The target is a DUF5753 domain-containing protein from Thermomonosporaceae.

Target sequence: MPLGAEECLSELAFELESKGWMTLPQFDTSPKFLRVIDVRVPRIGQSVMLVAAPKVPSAEQVPWYKSATGVLFGPCTAPAKAAEAVHHLLAPWVSSALQARRDTHEPFQ

Starting binder sequence: MVVQLIVESGGKRHVVEVPFDPDPGDEEAYAWALNEMYIDAIALARLYNADEVEVRDADSGESVTYTLDELKELVLEAARQ

Modelled complex:
Amino acid sequence: MPLGAEECLSELAFELESKGWMTLPQFDTSPKFLRVIDVRVPRIGQSVMLVAAPKVPSAEQVPWYKSATGVLFGPCTAPAKAAEAVHHLLAPWVSSALQARRDTHEPFQ
Amino acid sequence: MVVQLIVESGGKRHVVEVPFDPDPGDEEAYAWALNEMYIDAIALARLYNADEVEVRDADSGESVTYTLDELKELVLEAARQ
């Protein structure tokens, strides 16, 4: 029995939460996905779901984590690596948004 | 509905379709879905080393082309509320 989508997404959720992200599973939908946010700036986030392995010979032939638009985060056998890719996608935006929020106390808005 | 994200690289158009179905009348869900889409558009452009992303409504065919700088501004503006 292959590892199910909920199990793969739950493993990713654990790794993301260890990095400080909030994860909101949506397992009652098709496709199943995680919504990943930082509670300080909840409008910055991504949905992560699974896709079949890419058709390249070097790719591991298991489901991969991806964004809604197909940005690949890594194979489901390496959830910590995928969590790092999601973190690298989102963390700069969270940092920029928090900096911009502090700057809203300036006259320029 | 379906939004098409389109980038051009090496003389080839790369089209990615994204579902865009926030709950009707839920303004926060709409804002979140837009911001997710803009972040993905930037990631797509970077993947193909493109300077612009065309965002196209698959049903109507209407589209807007954004530069990466414009998309960045949209992401940060949405994050401010």

All structures and binding outcomes described here come from computation, and none is an experimental measurement.

## Mutant 1

The starting binder is the first template, the design to beat. What follows from changing its Leu5 to Arg, Ile39 to Val, Ile42 to Leu and Leu76 to Tyr? Leu5, in strand 1, touches target Thr69. Ile39 and Ile42 in helix 1 and Leu76 in helix 2 all meet target Trp93, with Ile39 also reaching Ile44 and Leu89, and Leu76 reaching Ser96 and Ala97.

The combination is predicted to be damaging and yields no reliable bound structure. Reshaping so much around Trp93 may spoil the fit, but no single replacement can be blamed. The template stays.

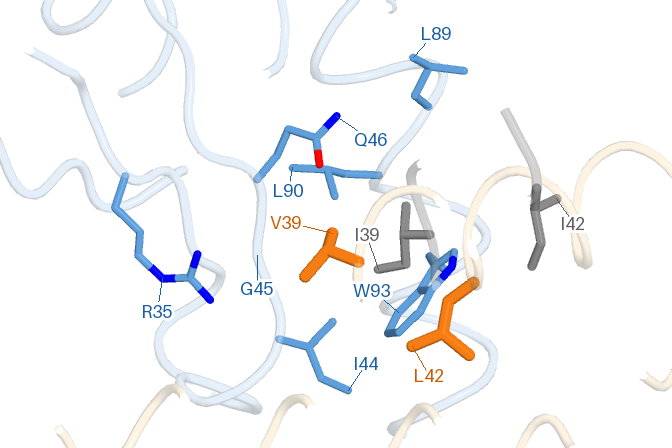
Ile39 to Val and Ile42 to Leu near target Ile44, Leu89 and Trp93, with old side chains gray, new ones orange and target residues blue. Throughout, dashed lines are the polar contacts of just the one model drawn; only those that persist from model to model count as bonds in the text.

## Mutant 2

How does the binder fare with Val16 to Ile and Leu44 to His? Val16, in strand 2, rests against target Thr69, while Leu44, in helix 1, has no consistent partner on the target.

This mutant outperforms in silico and becomes the template. Ile16 still meets Thr69. His44 hydrogen bonds to that residue's side chain and backbone and lies against both it and target Val71, although binder Asp40 gives up its bond to the Thr69 backbone. A polar ring plausibly suits this loop better than leucine, but the replacements are not tested separately.

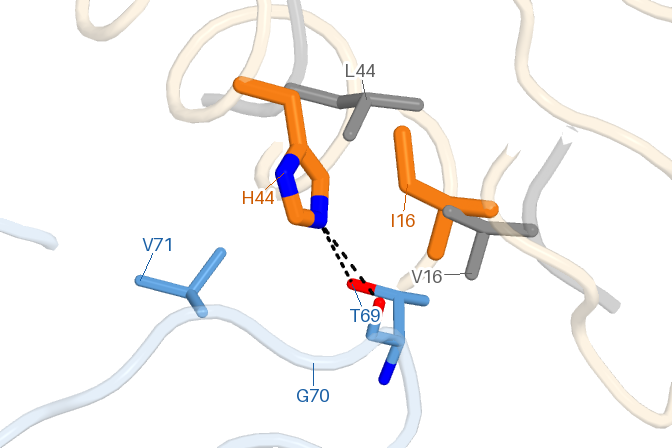
Leu44 to His and Val16 to Ile beside target Thr69, Gly70 and Val71.

## Mutant 3

What comes of Trp32 to Arg, Ile39 to Leu, Asp40 to Phe and Gln81 to Tyr? In helix 1, Trp32 covers target Arg35, Ile37, Arg43, Gly45 and Gln46 and hydrogen bonds to the Pro42 backbone. Ile39 now touches target Leu89, Leu90 and Trp93, and Asp40 hydrogen bonds to Gln46, Ser67 and Thr69. The binder's terminal Gln81 touches target Arg43.

The result is a large predicted loss, with no dependable docking, and it is discarded. Arg32 would bring positive charge near target arginines, and Phe40 cannot make aspartate's hydrogen bonds. Either could contribute.

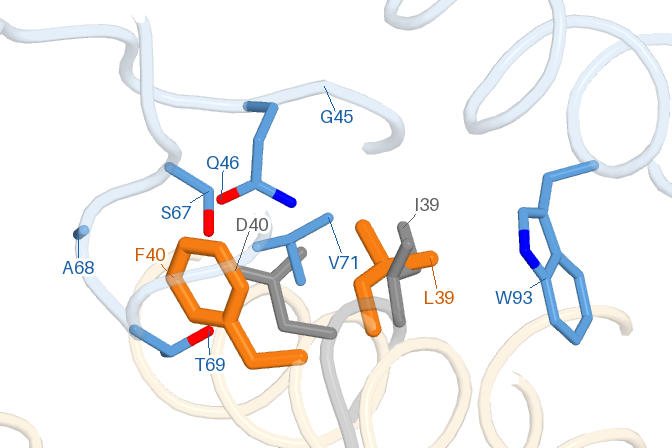
Asp40 to Phe and Ile39 to Leu, overlaid on the template's pose, near target Gln46, Ser67, Thr69 and Trp93.

## Mutant 4

What does Lys72 to Leu do? This lysine, in the binder's helix 2, lies against target Trp93.

It is predicted to diminish binding sharply, leaving the complex uncertain, so Lys72 stays. Lysine can lay its flexible chain along an aromatic ring while its charge interacts with the ring or with water. The shorter, branched, uncharged leucine may be a poor substitute.

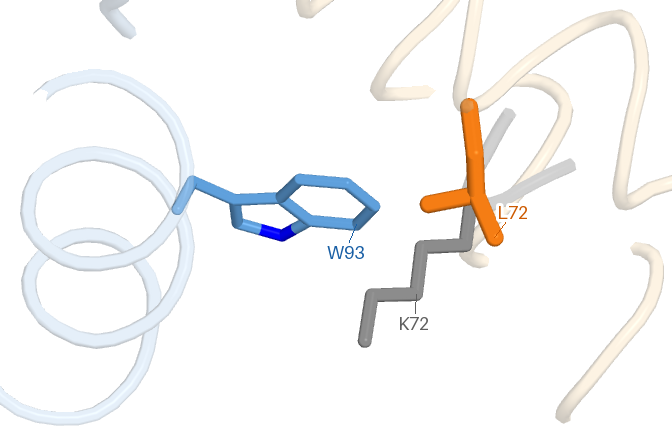
Lys72 to Leu beside target Trp93.

## Mutant 5

What is the effect of Glu36 to Ala with Asp40 to Phe, both in helix 1? Glu36 touches target Gln46 and hydrogen bonds to the side chain and backbone of Ser47. Asp40 bonds to target Gln46, Ser67 and Thr69 and also touches Val71.

The pair underperforms badly in silico and is dropped. No trustworthy binding mode emerges, probably because neither new side chain can hydrogen bond to this polar patch. Their separate costs are unknown.

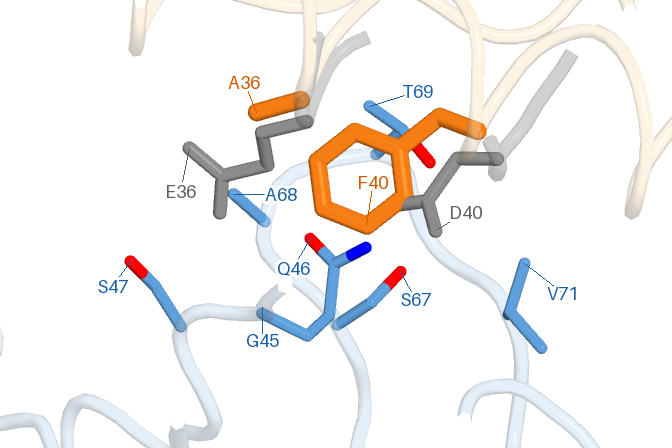
Asp40 to Phe and Glu36 to Ala, overlaid on the template's pose, near target Gln46, Ser47, Ser67 and Thr69.

## Mutant 6

What happens with Arg80 to Leu? Near the end of the binder's helix 2, Arg80 makes no lasting contact with the target.

The replacement is predicted to be advantageous and enters the template. Leu80 settles against Ala100 and Arg101 on a target helix, and the backbone of binder Glu36 gains a hydrogen bond to target Gln46. Leucine likely extends the nonpolar contact between the helices while removing a positive charge near Arg101.

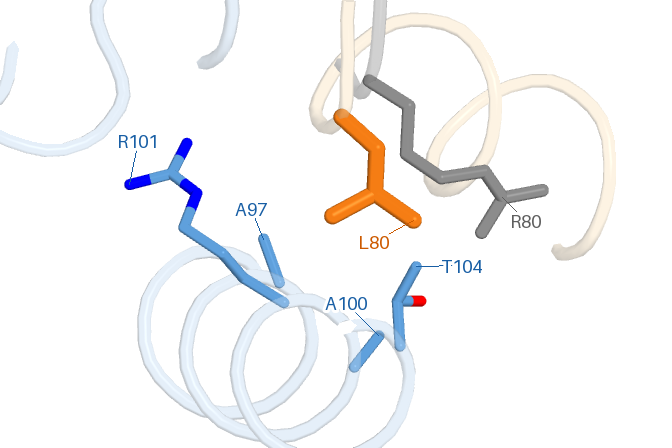
Arg80 to Leu near target Ala97, Ala100, Arg101 and Thr104.

## Mutant 7

How do Ile42 to Phe and Leu76 to Phe change matters? Both binder residues touch target Trp93, and Leu76 also meets Ser96 and Ala97.

They bring a predicted loss and are not kept. Both rings reach Trp93, and Phe76 retains Ser96 but loses Ala97. The flat, bulkier side chains may fit this helix less closely, though either one could be responsible.

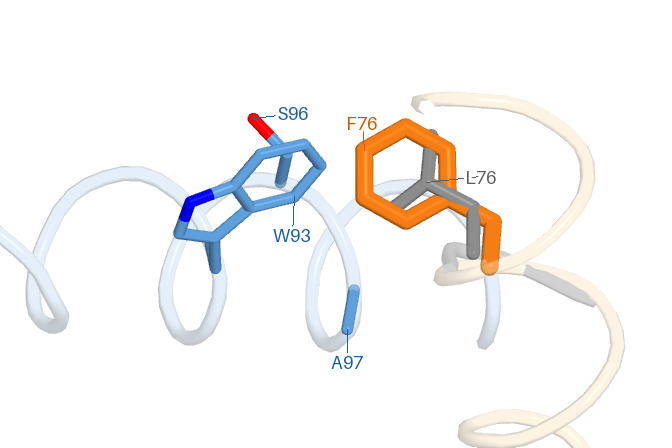
Leu76 to Phe beside target Trp93, Ser96 and Ala97.

## Mutant 8

What about Asp40 to Leu alone? The binder's aspartate hydrogen bonds to target Gln46, Ser67 and Thr69 and sits against Val71.

This is predicted to be severely damaging, with no credible bound arrangement, and the template is unchanged. Leucine is roughly similar in shape, which points to chemistry as the cause: it would cover polar target groups without satisfying them.

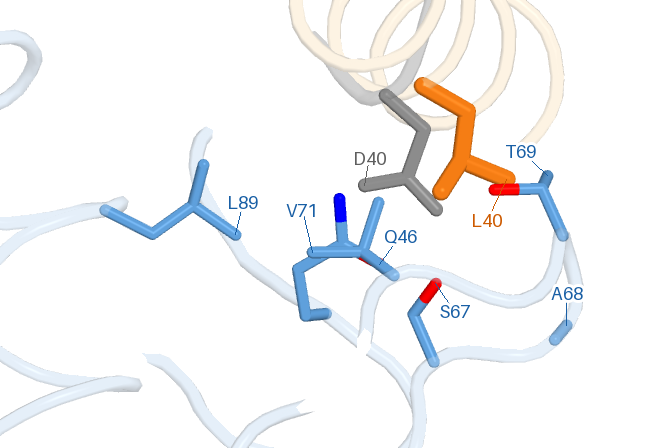
Asp40 to Leu, overlaid on the template's pose, among target Gln46, Ser67, Thr69 and Val71.

## Mutant 9

What does Glu36 to Arg yield? The binder's glutamate hydrogen bonds to target Ser47 and touches Gln46, to which its backbone also bonds.

A large predicted loss follows, the binder's placement becomes doubtful, and Glu36 remains. Arginine is longer, oppositely charged and a hydrogen bond donor, so it probably cannot stand in for an acceptor next to Ser47.

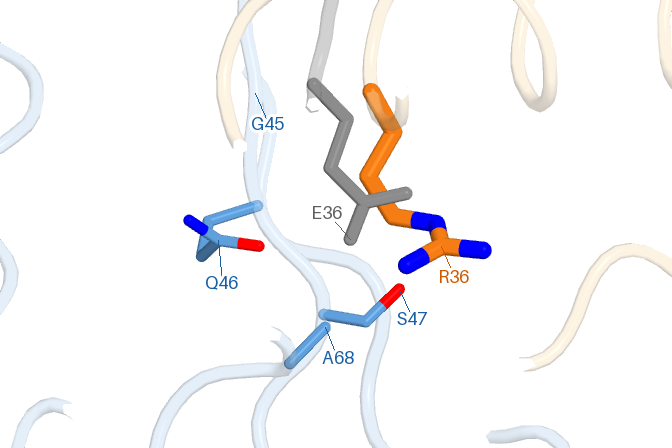
Glu36 to Arg near target Gly45, Gln46 and Ser47.

## Mutant 10

How does Ala79 to Leu play out? In the binder's helix 2, this alanine touches target Ile44.

The mutant underperforms in silico and is set aside. Leu79 reaches target Val41, Arg43 and Ala97 as well as Ile44. However, binder Leu76 loses Ala97, Leu80 loses Arg101, and the Glu36 backbone loses its bond to Gln46. The extra bulk seems to shift the binder, gaining local contact at the expense of other positions.

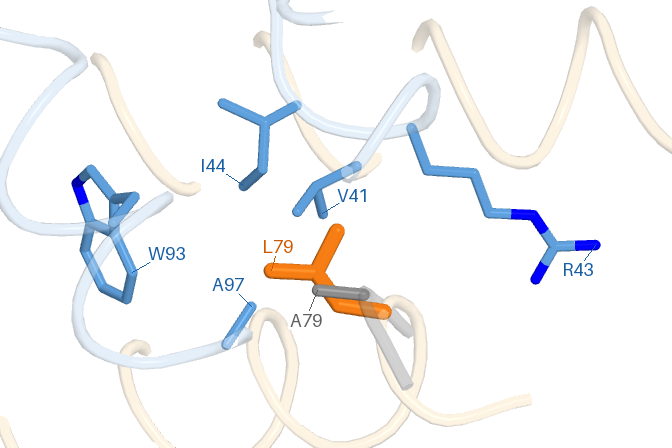
Ala79 to Leu among target Val41, Arg43, Ile44 and Ala97.

## Mutant 11

What results from Ala31 to Val? In the binder's helix 1, Ala31 only grazes target Arg43.

The replacement is predicted to boost binding greatly, and the mutant takes over as template. Val31 makes fuller contact with Arg43. Its added methyl groups probably fill a gap beside this loop residue, although that modest change hardly explains the size of the gain.

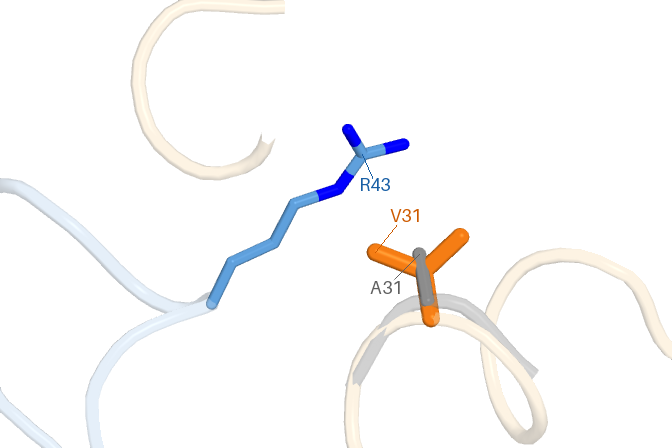
Ala31 to Val beside target Arg43.

## Mutant 12

What do Ile39 to Phe and Asp40 to Ile do together? Binder Ile39 contacts target Leu89 and Trp93, while Asp40 holds its hydrogen bonds to Gln46, Ser67 and Thr69.

They are predicted to diminish binding steeply, give no convincing complex, and are not adopted. Given mutant 8, a hydrophobic residue at position 40 could be enough to explain this, so little can be concluded about Phe39.

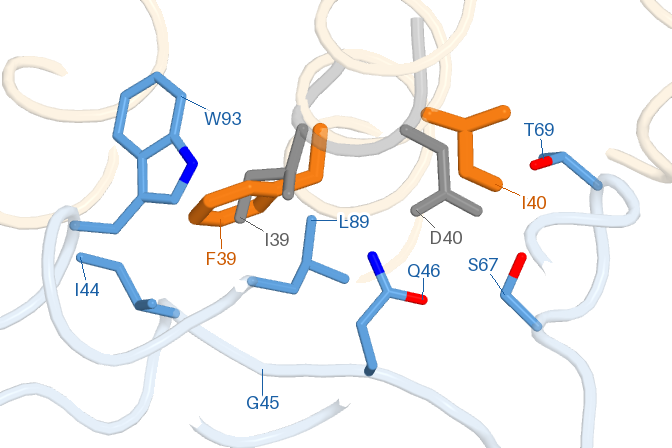
Ile39 to Phe and Asp40 to Ile, overlaid on the template's pose, near target Gln46, Ser67, Thr69, Leu89 and Trp93.

## Mutant 13

What is the outcome of Trp32 to Phe, Glu36 to Gln, Ala43 to Val and Lys72 to Arg? Trp32 spans target Arg35, Ile37, Arg43, Gly45 and Gln46 and bonds to the Pro42 backbone. Glu36 engages target Gln46 and Ser47. Ala43, also in helix 1, just brushes target Val71 and Leu89, and Lys72 lies along Trp93.

The set delivers a predicted gain and forms the new template. Phe32 covers the same surface without the Pro42 bond. Gln36 keeps the Ser47 hydrogen bonds but lets go of Gln46. Val43 rests against Val71, and Arg72 stays on Trp93.

No replacement can be credited individually. Still, their acceptance suggests that position 36 needs hydrogen bonding more than negative charge, and that position 72 suits long, positive side chains.

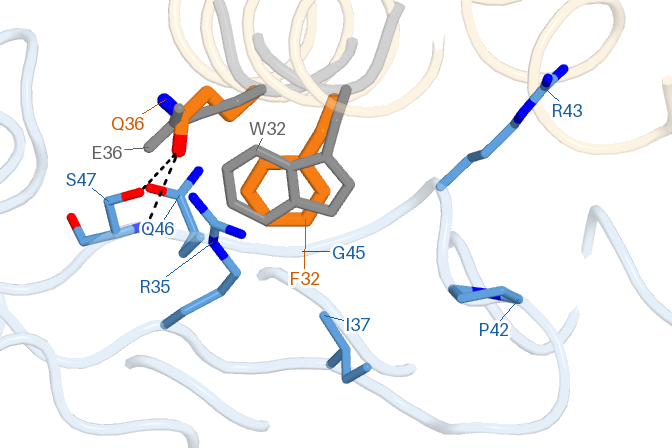
Trp32 to Phe and Glu36 to Gln near target Arg35, Ile37, Pro42, Arg43, Gln46 and Ser47.

## Mutant 14

Where does Val18 to Phe lead? This valine, in the binder's strand 2, touches target Thr69.

It is predicted to be tolerated, with essentially no change, so the template keeps valine. Phe18 meets Thr69, but binder His44 no longer rests against that residue. One contact may simply be traded for another.

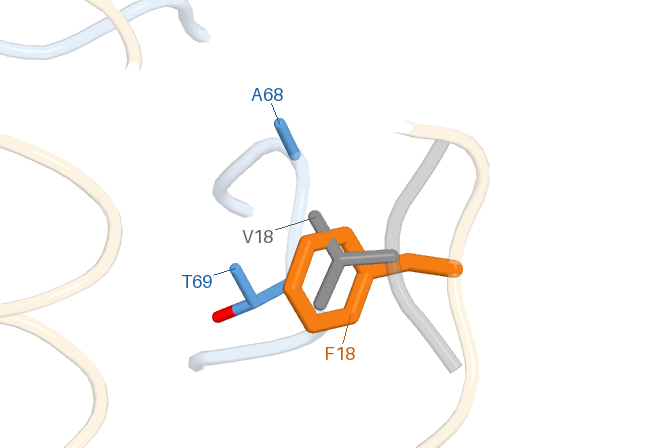
Val18 to Phe beside target Ala68 and Thr69.

## Mutant 15

And Val75 to Ile? In the binder's helix 2, Val75 contacts target Trp93.

The mutant performs about equally in silico and is not carried forward. Ile75 retains Trp93, and binder Gln36 picks up contact with target Gln46. There appears to be room for the extra carbon but little reward for it.

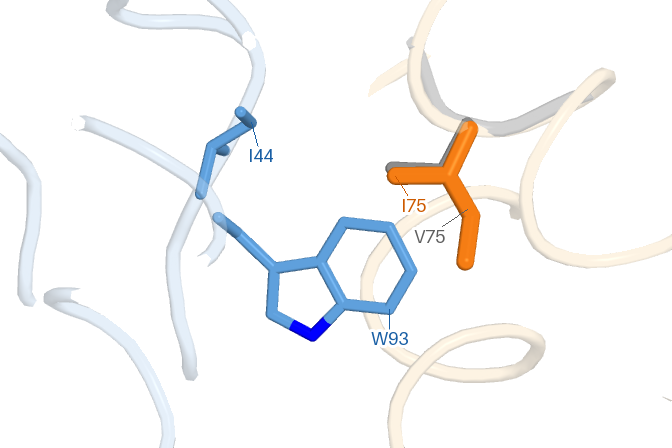
Val75 to Ile near target Ile44 and Trp93.

## Mutant 16

How does helix 1 respond to Glu28 to Tyr, Val31 to Ala, Phe32 to Glu and Gln36 to Val? Glu28 forms a salt bridge with target Arg43, which Val31 and Phe32 also touch. Phe32 extends over target Arg35, Ile37, Gly45 and Gln46, and Gln36 hydrogen bonds to Ser47.

The predicted loss is large, no well-defined complex is found, and the template stands. These replacements remove the salt bridge, the aromatic cover and the side chain bonding to Ser47, and they reverse mutant 11. The cost is probably shared but cannot be apportioned.

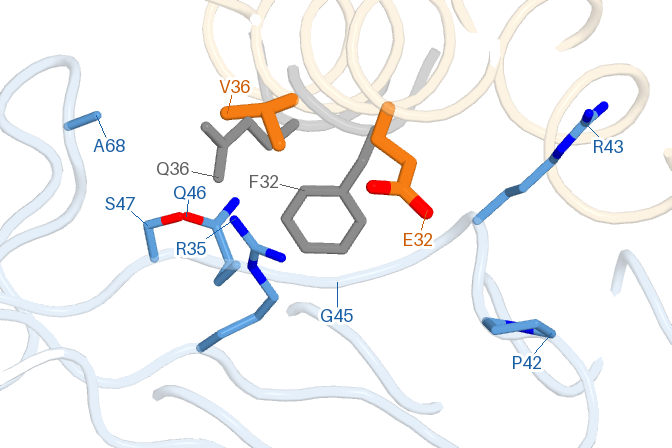
Phe32 to Glu and Gln36 to Val, overlaid on the template's pose, near target Arg35, Arg43, Gln46 and Ser47.

## Mutant 17

What does Asp40 to Gly do? The binder's aspartate still bonds to target Gln46, Ser67 and Thr69 and touches Val71.

The replacement is predicted to be damaging and is not retained. Gly40 scarcely reaches Thr69, and binder His44 loses its hydrogen bonds and contact with that residue. Binder Gln36 gains contact with Thr69 and a backbone bond to Gln46, evidently without compensating. Asp40 thus seems to help position the loop for His44. Leaving a gap here may be less disruptive than inserting leucine, though the templates differ.

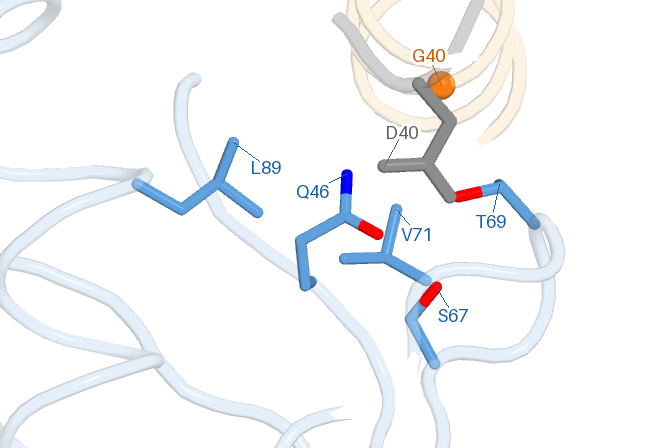
Asp40 to Gly among target Gln46, Ser67, Thr69 and Val71.

## What the target wants

The best design is mutant 13, which has a confidently modelled interface and is predicted to bind far better than the start. It carries Val16 to Ile, Ala31 to Val, Trp32 to Phe, Glu36 to Gln, Ala43 to Val, Leu44 to His, Lys72 to Arg and Arg80 to Leu.

Final binder sequence: MVVQLIVESGGKRHVIEVPFDPDPGDEEAYVFALNQMYIDAIVHARLYNADEVEVRDADSGESVTYTLDELRELVLEAALQ

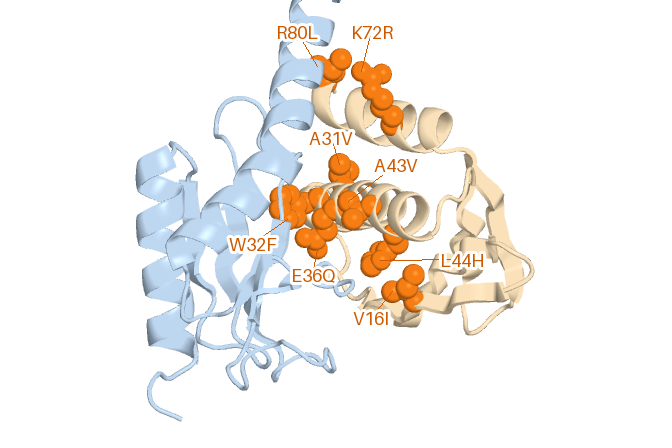
The whole final complex, with the target pale blue, the binder pale orange and side chains that differ from the start as orange spheres.

The predictions favor polar partners in the middle of the binder's helix 1: Asp40 for target Gln46, Ser67 and Thr69, Gln or Glu at 36 for Ser47, and His44 for Thr69. Around target Arg43, they favor Val31 and an aromatic residue at 32, alongside the Glu28 salt bridge and Asn35's bond to the target backbone.

Along the target's Trp93 helix, the preferred designs use aliphatic side chains at binder positions 39, 42, 75, 76 and 80, with Lys or Arg at 72. Branched nonpolar residues at 16, 18 and 43 lie against target Thr69 or Val71, and a small Ala79 suits target Ile44.

The predictions argue against hydrophobic residues or glycine at binder position 40, arginine at 36, leucine at 72 or 79, and paired phenylalanines at 42 and 76. Added bulk is favored where it appears to fill a gap without displacing neighboring contacts.